# Side-chain edits in a minibinder against a bacterial isomerase

A phenylalanine was the only aromatic residue in the site examined here, a largely helical patch on bacterial 1-(5-phosphoribosyl)-5-[(5-phosphoribosylamino)methylideneamino] imidazole-4-carboxamide isomerase. It shared the surface with valines and alanines, interspersed with acidic residues and lysines. All structures and outcomes below were computed, and none came from a binding experiment.

Target sequence: MIIFPAIDLKDGKAVRLSKGDFNRVDVFSDKPWEVAKGFEEKGAEWIHLVDLDGAKDGENKNLDVIKKIREVVNVKLQLGGGIRTLETAEMLLNMGIDRIILGTAAIENPDLLKVLVEKYKEKIAVSVDEKNGKAATKGWLEESSIDAFDLCKSLKEIGVKTIIYTDISKDGMMAGPNFDAYVKINKLGVDVIASGGVSAPEDIAVLRKADIYGAIVGKAIYLGKIKLEEVL

Starting minibinder, 80 residues: SALMSDADVRERAESMTDAELREAEDLARHFGKRGDMSGFRVLYFPDADDSDPEELRRADVALNKLAKLVLAERERRGGQ

Structure prediction before any mutation:
């Protein structure tokens, strides 16, 4: 199982959101590339990056910081946040991002997703954010009528190999992940990355023994509840 | 549901290696203290229908029996 230590980026800085709330932001580093290097030095194979300001053409602070992270570390990088066009997706891949993650765009523009998956294969992943069994969109502000599990099945049919699945009710709560959801999605034969509620080494041990492809670990590392070097 | 009988649960604990028993004990203690046995359940009863509340309750009963039998089997082997 792959452990994905996470870095959330806002205004060129490494931050934490309380329960995904953009109005409740704690800056914990002005130098996200040093955080990334620290994860690499501890033995991480991948780093999970979230661009909270969104990826855009040209000269924003997170684009420069993402480029610097790529220059400083040799480990694999996956990146989500605001990827809505072929141009943006290709720019990020050409920058050396190893996997890009579509969220809302995968639901709203399935033709874009199909083109990307056909061309770039395993370098395209989709994040599915679940609330009350349904897929959430627009940064968790809207609950769709789409069943989250049925969405995962459709993504597999399109050829998506990696799905990041977040139970919104567990994210940032430090109360344990939704184990049942990950086991169920894993039976589809996709590479599922667990996101939300991973708060103790025992959570990782269960996911690993259940043959889950990966787990994102963010807040638990920041709070010292999980030592990255002990769970890799 | 096809949940294990008391005899099946005992046989399962007795068939574990020492390493498997240590892991099962550690997980049972951790999730028991957290008050949520779902992490232990998905490993030992992966086929329990999570959409059926009554099947989940029966799985929890079987889990508690398994956890106790894991502890007893570890003690039995350590006493030999």
């Amino acid at each position: 199982m792959i452990i994905f230590p996470a870095i959330d980026l806002k205004d060129g800085k490494a931050v934490r959101l309380s329960k995904g709330d953009f109005n409740r932001v704690d800056v914990f580093s002005d130098k996200p590339w040093e955080v990334a290097k620290g994860f690499e030095e501890k033995g991480a194979e991948w780093i999970h990056l979230v661009d909270l300001d969104g990826a855009k053409d040209g000269e924003n602070k997170n684009l420069d910081v993402i480029k610097k992270i790529r220059e400083v570390v040799n480990v694999k990088l996956q990146l989500g946040g605001g990827i809505r066009t072929l141009e943006t997706a290709e720019m990020l891949l050409n920058m050396g991002i190893d996997r890009i993650i579509l969220g809302t765009a995968a639901i709203e523009n399935p033709d874009l997703l199909k083109v990307l998956v056909e061309k770039y294969k395993e370098k395209i992943a989709v994040s599915v954010d679940e609330k009350n069994g349904k897929a959430a969109t627009k940064g968790w502000l809207e609950e769709s009528s789409i069943d989250a599990f049925d969405l995962c099945k459709s993504l597999k049919e399109i050829g998506v190999k990696t799905i990041i699945y977040t139970d919104i009710s567990k994210d940032g709560m430090m109360a344990g992940p939704n184990f049942d959801a990950y086991v169920k999605i894993n039976k589809l034969g996709v590479d599922v990355i667990a996101s939300g509620g991973v708060s103790a080494p025992e959570d990782i041990a269960v996911l690993r023994k259940a043959d889950i492809y990966g787990a994102i670990v963010g807040k638990a590392i920041y709070l010292g509840k999980i030592k990255l070097e002990e769970v890799l | 549901s096809a949940l294990m009988s008391d005899a099946d649960v005992r046989e399962r604990a007795e068939s574990m290696t020492d390493a498997e028993l240590r892991e099962a004990e550690d997980l049972a203690r951790h999730f028991g203290k957290r008050g949520d046995m779902s992490g232990f359940r998905v490993l030992y009863f992966p086929d329990a229908d999570d959409s059926d509340p009554e099947e989940l309750r029966r799985a929890d009963v079987a889990l508690n029996k398994l956890a106790k039998l894991v502890l007893a089997e570890r003690e039995r082997r350590g006493g030999q």

That phenylalanine, target F179, met F31 from the binder's second helix and V42 from its third. Binder L43 lay against a neighboring target helix, while binder E23, R34 and R41 formed salt bridges with target K209, D203 and D180, respectively. Each mutant was compared with its parent, meaning the best design up to that point.

## F31H and R34Q

Both edits fell in binder helix 2. F31 had rested against target F179, E202 and V206, while R34 had touched A175, hydrogen-bonded to S199 and paired with D203. Predicted affinity fell sharply, and the starting design remained the parent.

The mutant could not be placed reliably on the target, leaving no new contacts to interpret. Losing a hydrophobic ring and a charge pair together probably removed too much support, though the share due to each edit was unknown.

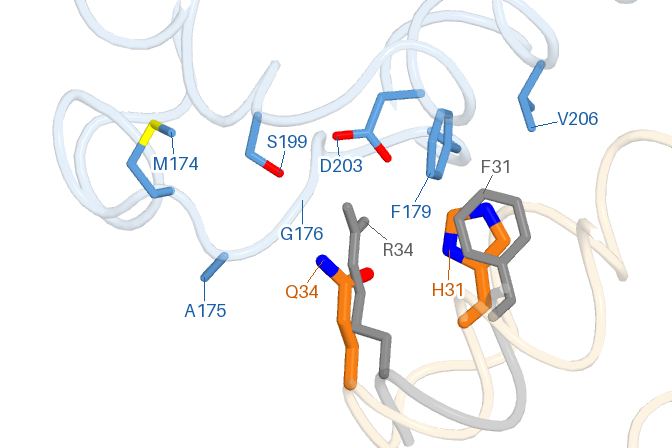
Binder edits F31H and R34Q, with old side chains in gray, new ones in orange and target residues, including F179, S199, D203 and V206, in blue. In every panel, a dashed line is a polar contact in that particular model; the text goes by what most predictions agree on, which may be fewer bonds.

## L43F

In binder helix 3, L43 had contacted target V206, K209 and A210. Its replacement by phenylalanine was computed to be favorable, and the edit was carried forward.

The ring lay across target A205, V206 and K209, and binder V42 gained contact with V206 while leaving D180. Binder E23 lost its contact with K209, salt bridge included. Broader coverage of the small nonpolar residues and the lysine's hydrocarbon stem apparently outweighed that loss.

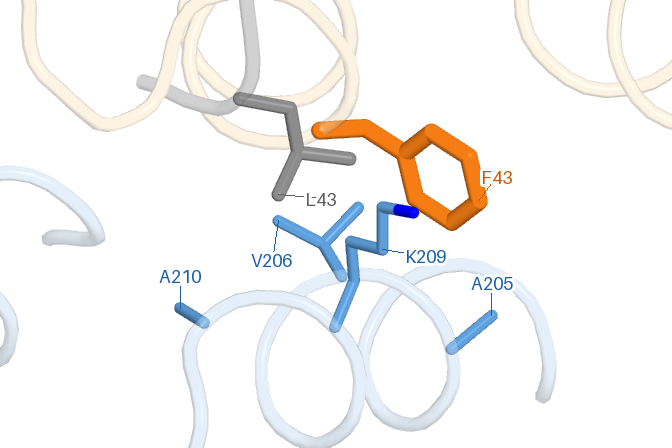
L43F beside target A205, V206, K209 and A210.

## D50V

Binder loop residue D50 had sat against target D180, bringing two negative charges together. With valine there, the modelled interface improved, and this mutant became the parent.

V50 touched target D180, V183 and K184, and binder V42 also settled against V183. The edit likely helped in two ways, by relieving repulsion and by offering a compact nonpolar surface to the target helix.

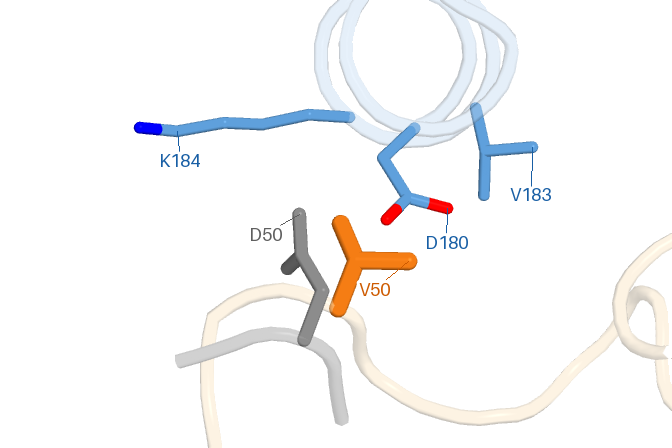
D50V with target D180, V183 and K184.

## R41K and D47P

R41 in binder helix 3 had formed a salt bridge with target D180, whereas D47 in the following loop had only grazed K187. By the model, the double mutant was far less likely to bind, and it was dropped.

No dependable bound arrangement emerged. Lysine keeps the charge but lacks arginine's reach and forked hydrogen-bonding group, and proline restricts the backbone. Either change, or both, could have been responsible.

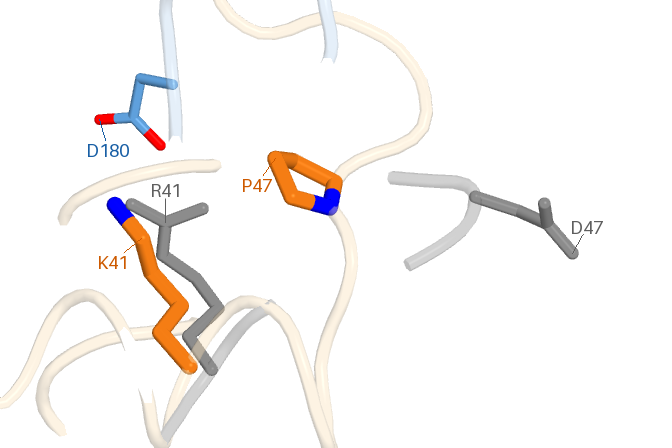
R41K and D47P, shown with target D180.

## H30R and F43W

Binder H30, in helix 2, had leaned on target E202, and F43 had covered A205, V206 and K209. The modelled interface deteriorated badly, so neither edit was kept.

R30 added a salt bridge to E202, and W43 touched the same residues as the phenylalanine. Elsewhere, however, binder L27 lost target E202 and binder R34 lost its packing against A175. The larger side chains may have disturbed the seating of helix 2, but their effects could not be separated.

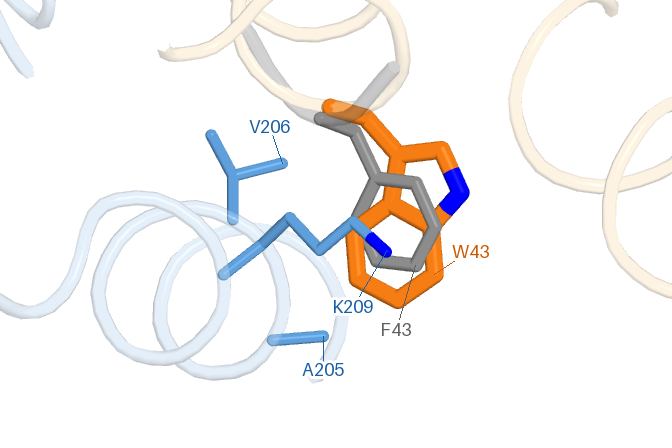
F43W against target A205, V206 and K209.

## V42M

In the parent, V42 of helix 3 sat against target V183 and V206. Predicted affinity fell with methionine, and valine stayed.

M42 retained both partners and also reached target F179, D180 and A210. Touching more residues did not amount to a better fit. A long, flexible side chain may have crowded a space that valine already filled adequately.

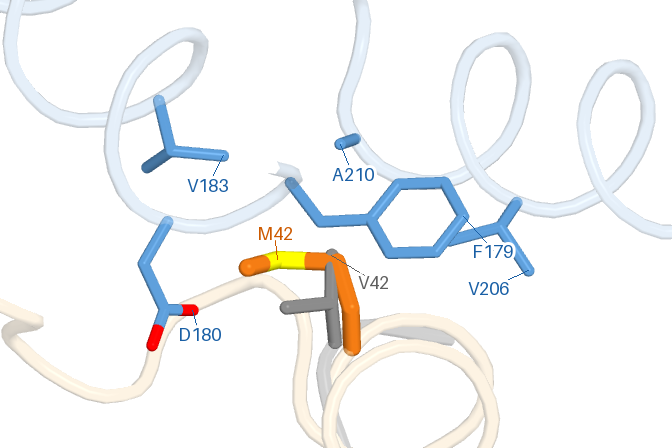
V42M among target F179, D180, V183, V206 and A210.

## P46E

P46, in the binder loop after helix 3, had made only glancing contact with target V183, K209 and A210. Glutamate was computed to be strongly unfavorable, and the parent was retained.

E46 formed a salt bridge with K209, while binder V42 left target V183 for K209 and A210. That shift suggested that the rigid proline had helped hold the loop and the adjoining helix in position, a role the new charge pair could not replace.

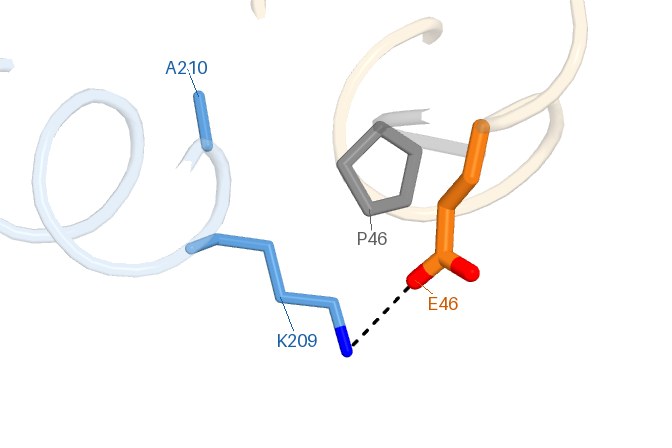
P46E near target K209 and A210.

## V50Q

Binder V50, which had touched target D180, V183 and K184, became glutamine. The model made this mutant less likely to bind, and it was set aside.

Q50 still met D180 and V183 but no longer K184. Since glutamine is also uncharged, valine's value probably went beyond removing the acid, with a compact nonpolar group suiting this spot better than a flexible amide.

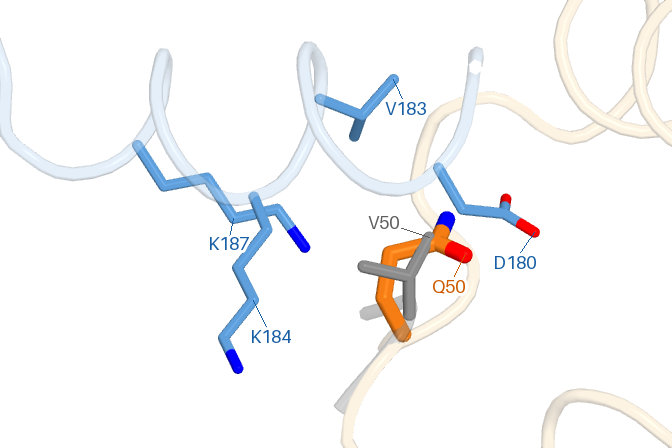
V50Q with target D180, V183, K184 and K187.

## D47N and V50P

Within the same binder loop, D47 had brushed target K187 and V50 had rested on D180, V183 and K184. Predicted affinity rose, and both edits passed into the new parent.

N47 remained at the fringe of K187, P50 contacted D180 and V183, and binder D49 came to lie against K187. Proline, like glutamine, gave up K184, so that contact was evidently dispensable here. A stiffer or less negative loop that kept a small nonpolar residue at position 50 might explain the gain, although neither edit was tested alone.

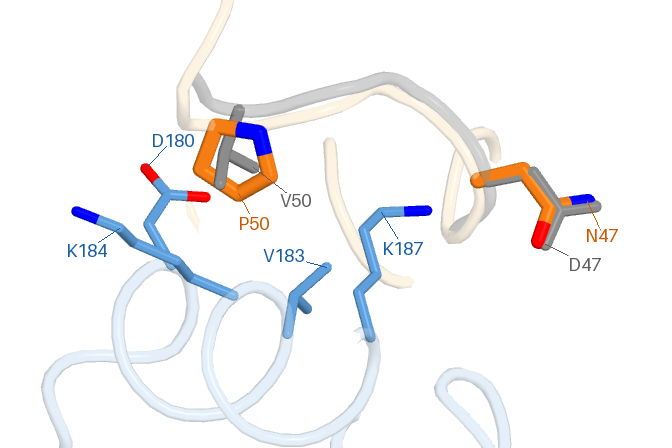
D47N and V50P alongside target D180, V183, K184 and K187.

## F31Y and L56K

Binder F31 had nestled against target F179, E202 and V206, while L56 in helix 4 had scarcely reached D180. Together the edits were computed to be unfavorable, and the parent stood.

Y31 kept the ring's contacts and added hydrogen bonds to the backbone of E202 and D203 and to the D203 side chain. K56 formed a salt bridge with D180. The contacts alone did not explain the decline, though the new bonds may not have repaid the cost of stripping water from polar groups.

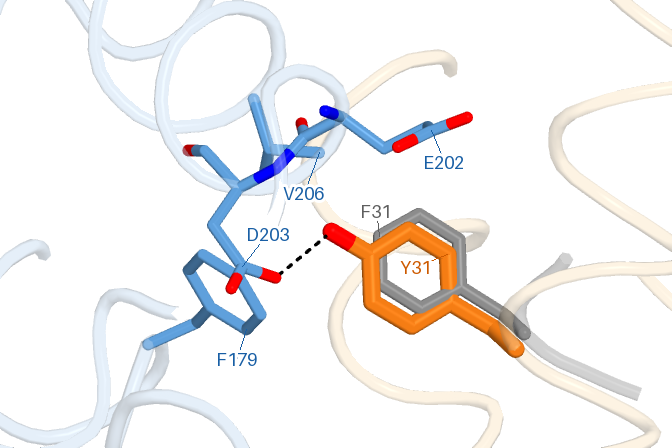
F31Y with target F179, E202, D203 and V206.

## L27P

L27, within binder helix 2, had lain against target E202. Proline brought a steep fall in predicted affinity and was discarded.

P27 hardly reached E202, the binder's acidic D26 now sat close to that glutamate, and binder D49 lost its packing against target K187. Proline cannot donate a helical backbone hydrogen bond, so a distorted helix was a plausible source of these scattered changes.

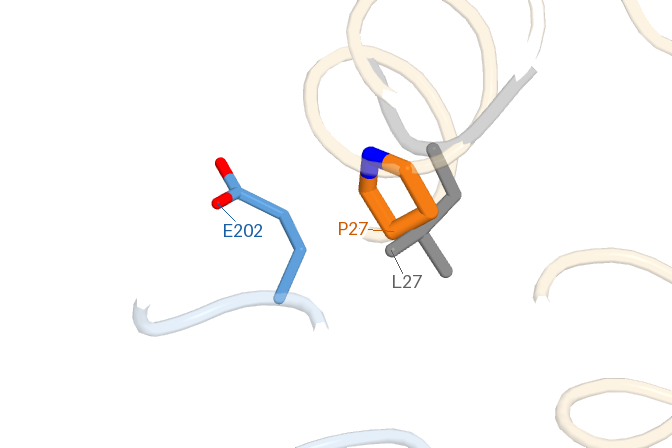
L27P next to target E202.

## P50V and L63A

One edit restored valine at binder position 50, where proline had contacted target D180 and V183. The other shortened L63 in helix 4, which had no consistent target partner. The modelled interface improved, and this mutant took over as the parent.

V50 regained target K184, and binder D49 now formed a salt bridge with K187 in place of simple packing. A63 stayed off the interface. The visible gains were in the loop, but an indirect effect of L63A was possible, so valine was not shown to be superior to proline by itself.

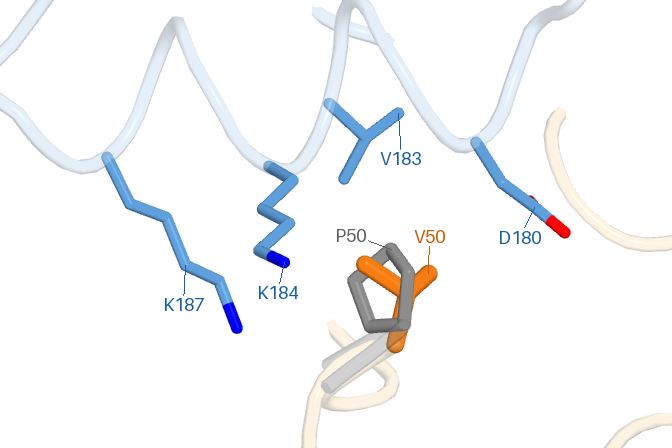
P50V facing target D180, V183, K184 and K187.

## R34P

Binder R34 had linked helix 2 to target A175, S199 and D203. With proline in its place, the design was less likely to bind, by the model, and arginine was kept.

P34 made no lasting contact with the target. The loss of packing, a hydrogen bond and a salt bridge was the simplest explanation, perhaps compounded by strain in the helix.

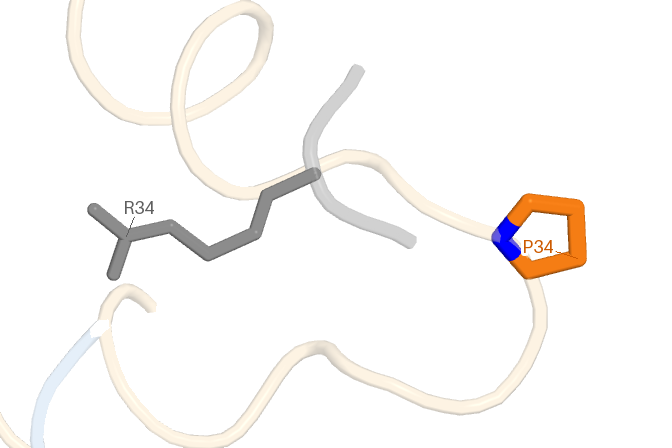
R34P with the old binder laid onto the new pose and no target residue close enough to be drawn.

## V42Y

Tyrosine replaced binder V42, the neighbor of target V183 and V206. Predicted affinity dropped a long way, leaving the parent in place.

Y42 contacted target F179, D180 and V183 and hydrogen-bonded to D180, but it lost V206. Taken with the methionine result, this suggested that the helices approached too closely here to accommodate a large side chain comfortably.

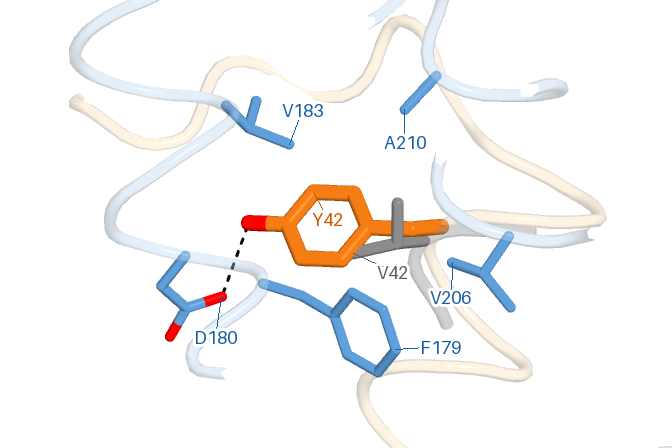
V42Y amid target F179, D180, V183, V206 and A210.

## R22Q and R58E

Neither R22 in binder helix 2 nor R58 in helix 4 had engaged the target consistently. Predicted affinity was essentially unchanged, and the edits were not adopted.

Q22 and E58 likewise found no steady partner. The sizeable change in net charge was probably tolerated because it occurred outside the interface.

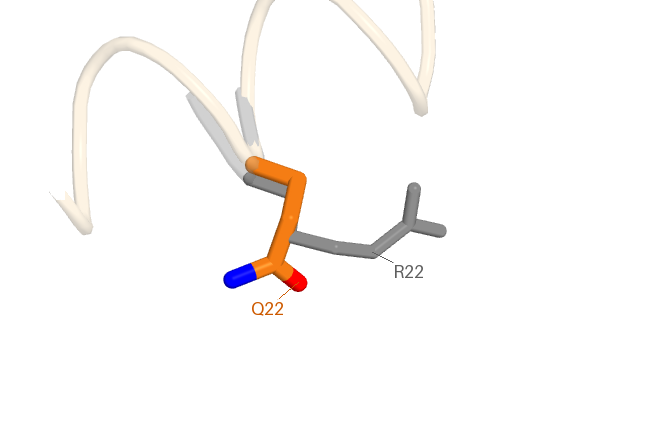
R22Q, with no target residue near enough to be shown.

## The best design and what the predictions favored

The best design overall came from the P50V and L63A mutant, and it differed from the start by L43F, D47N, D50V and L63A. It was computed to be far more favorable than the starting design, and its interface was predicted with confidence.

Final sequence: SALMSDADVRERAESMTDAELREAEDLARHFGKRGDMSGFRVFYFPNADVSDPEELRRADVAANKLAKLVLAERERRGGQ

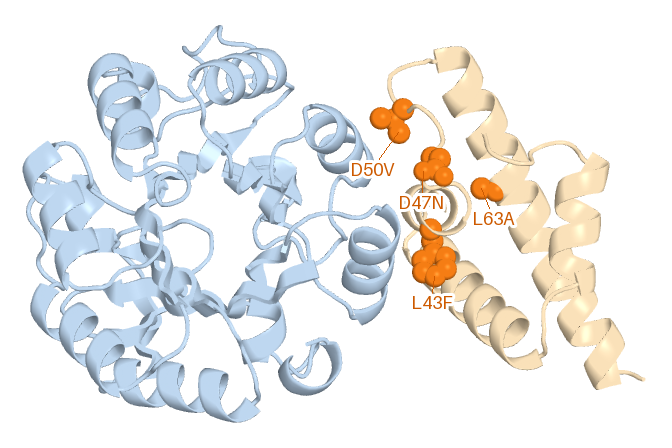
The whole final complex, with the target in pale blue, the binder in pale orange and side chains that differ from the start as orange spheres.

The predictions favored a closely fitted hydrophobic center. Binder F31 covered target F179 and V206, a small valine at binder position 42 met V183 and V206, and phenylalanine outperformed leucine at position 43, over A205, V206 and K209. Around this center, the preferred designs kept binder R34 and R41 paired with target D203 and D180, and binder L27 and H30 against target E202. In the binder loop, they had proline at position 46, D49 near target K187, and a compact nonpolar residue at position 50.

The predictions argued against an acid facing target D180, extra bulk at binder position 42, and proline at the contact positions tried in helix 2. Histidine or tyrosine at binder position 31 and tryptophan at 43 were also suspect, although each appeared only alongside another edit. Added salt bridges and hydrogen bonds repeatedly accompanied lower predicted affinity, so on this surface they appeared to matter less than side-chain fit and an undisturbed backbone.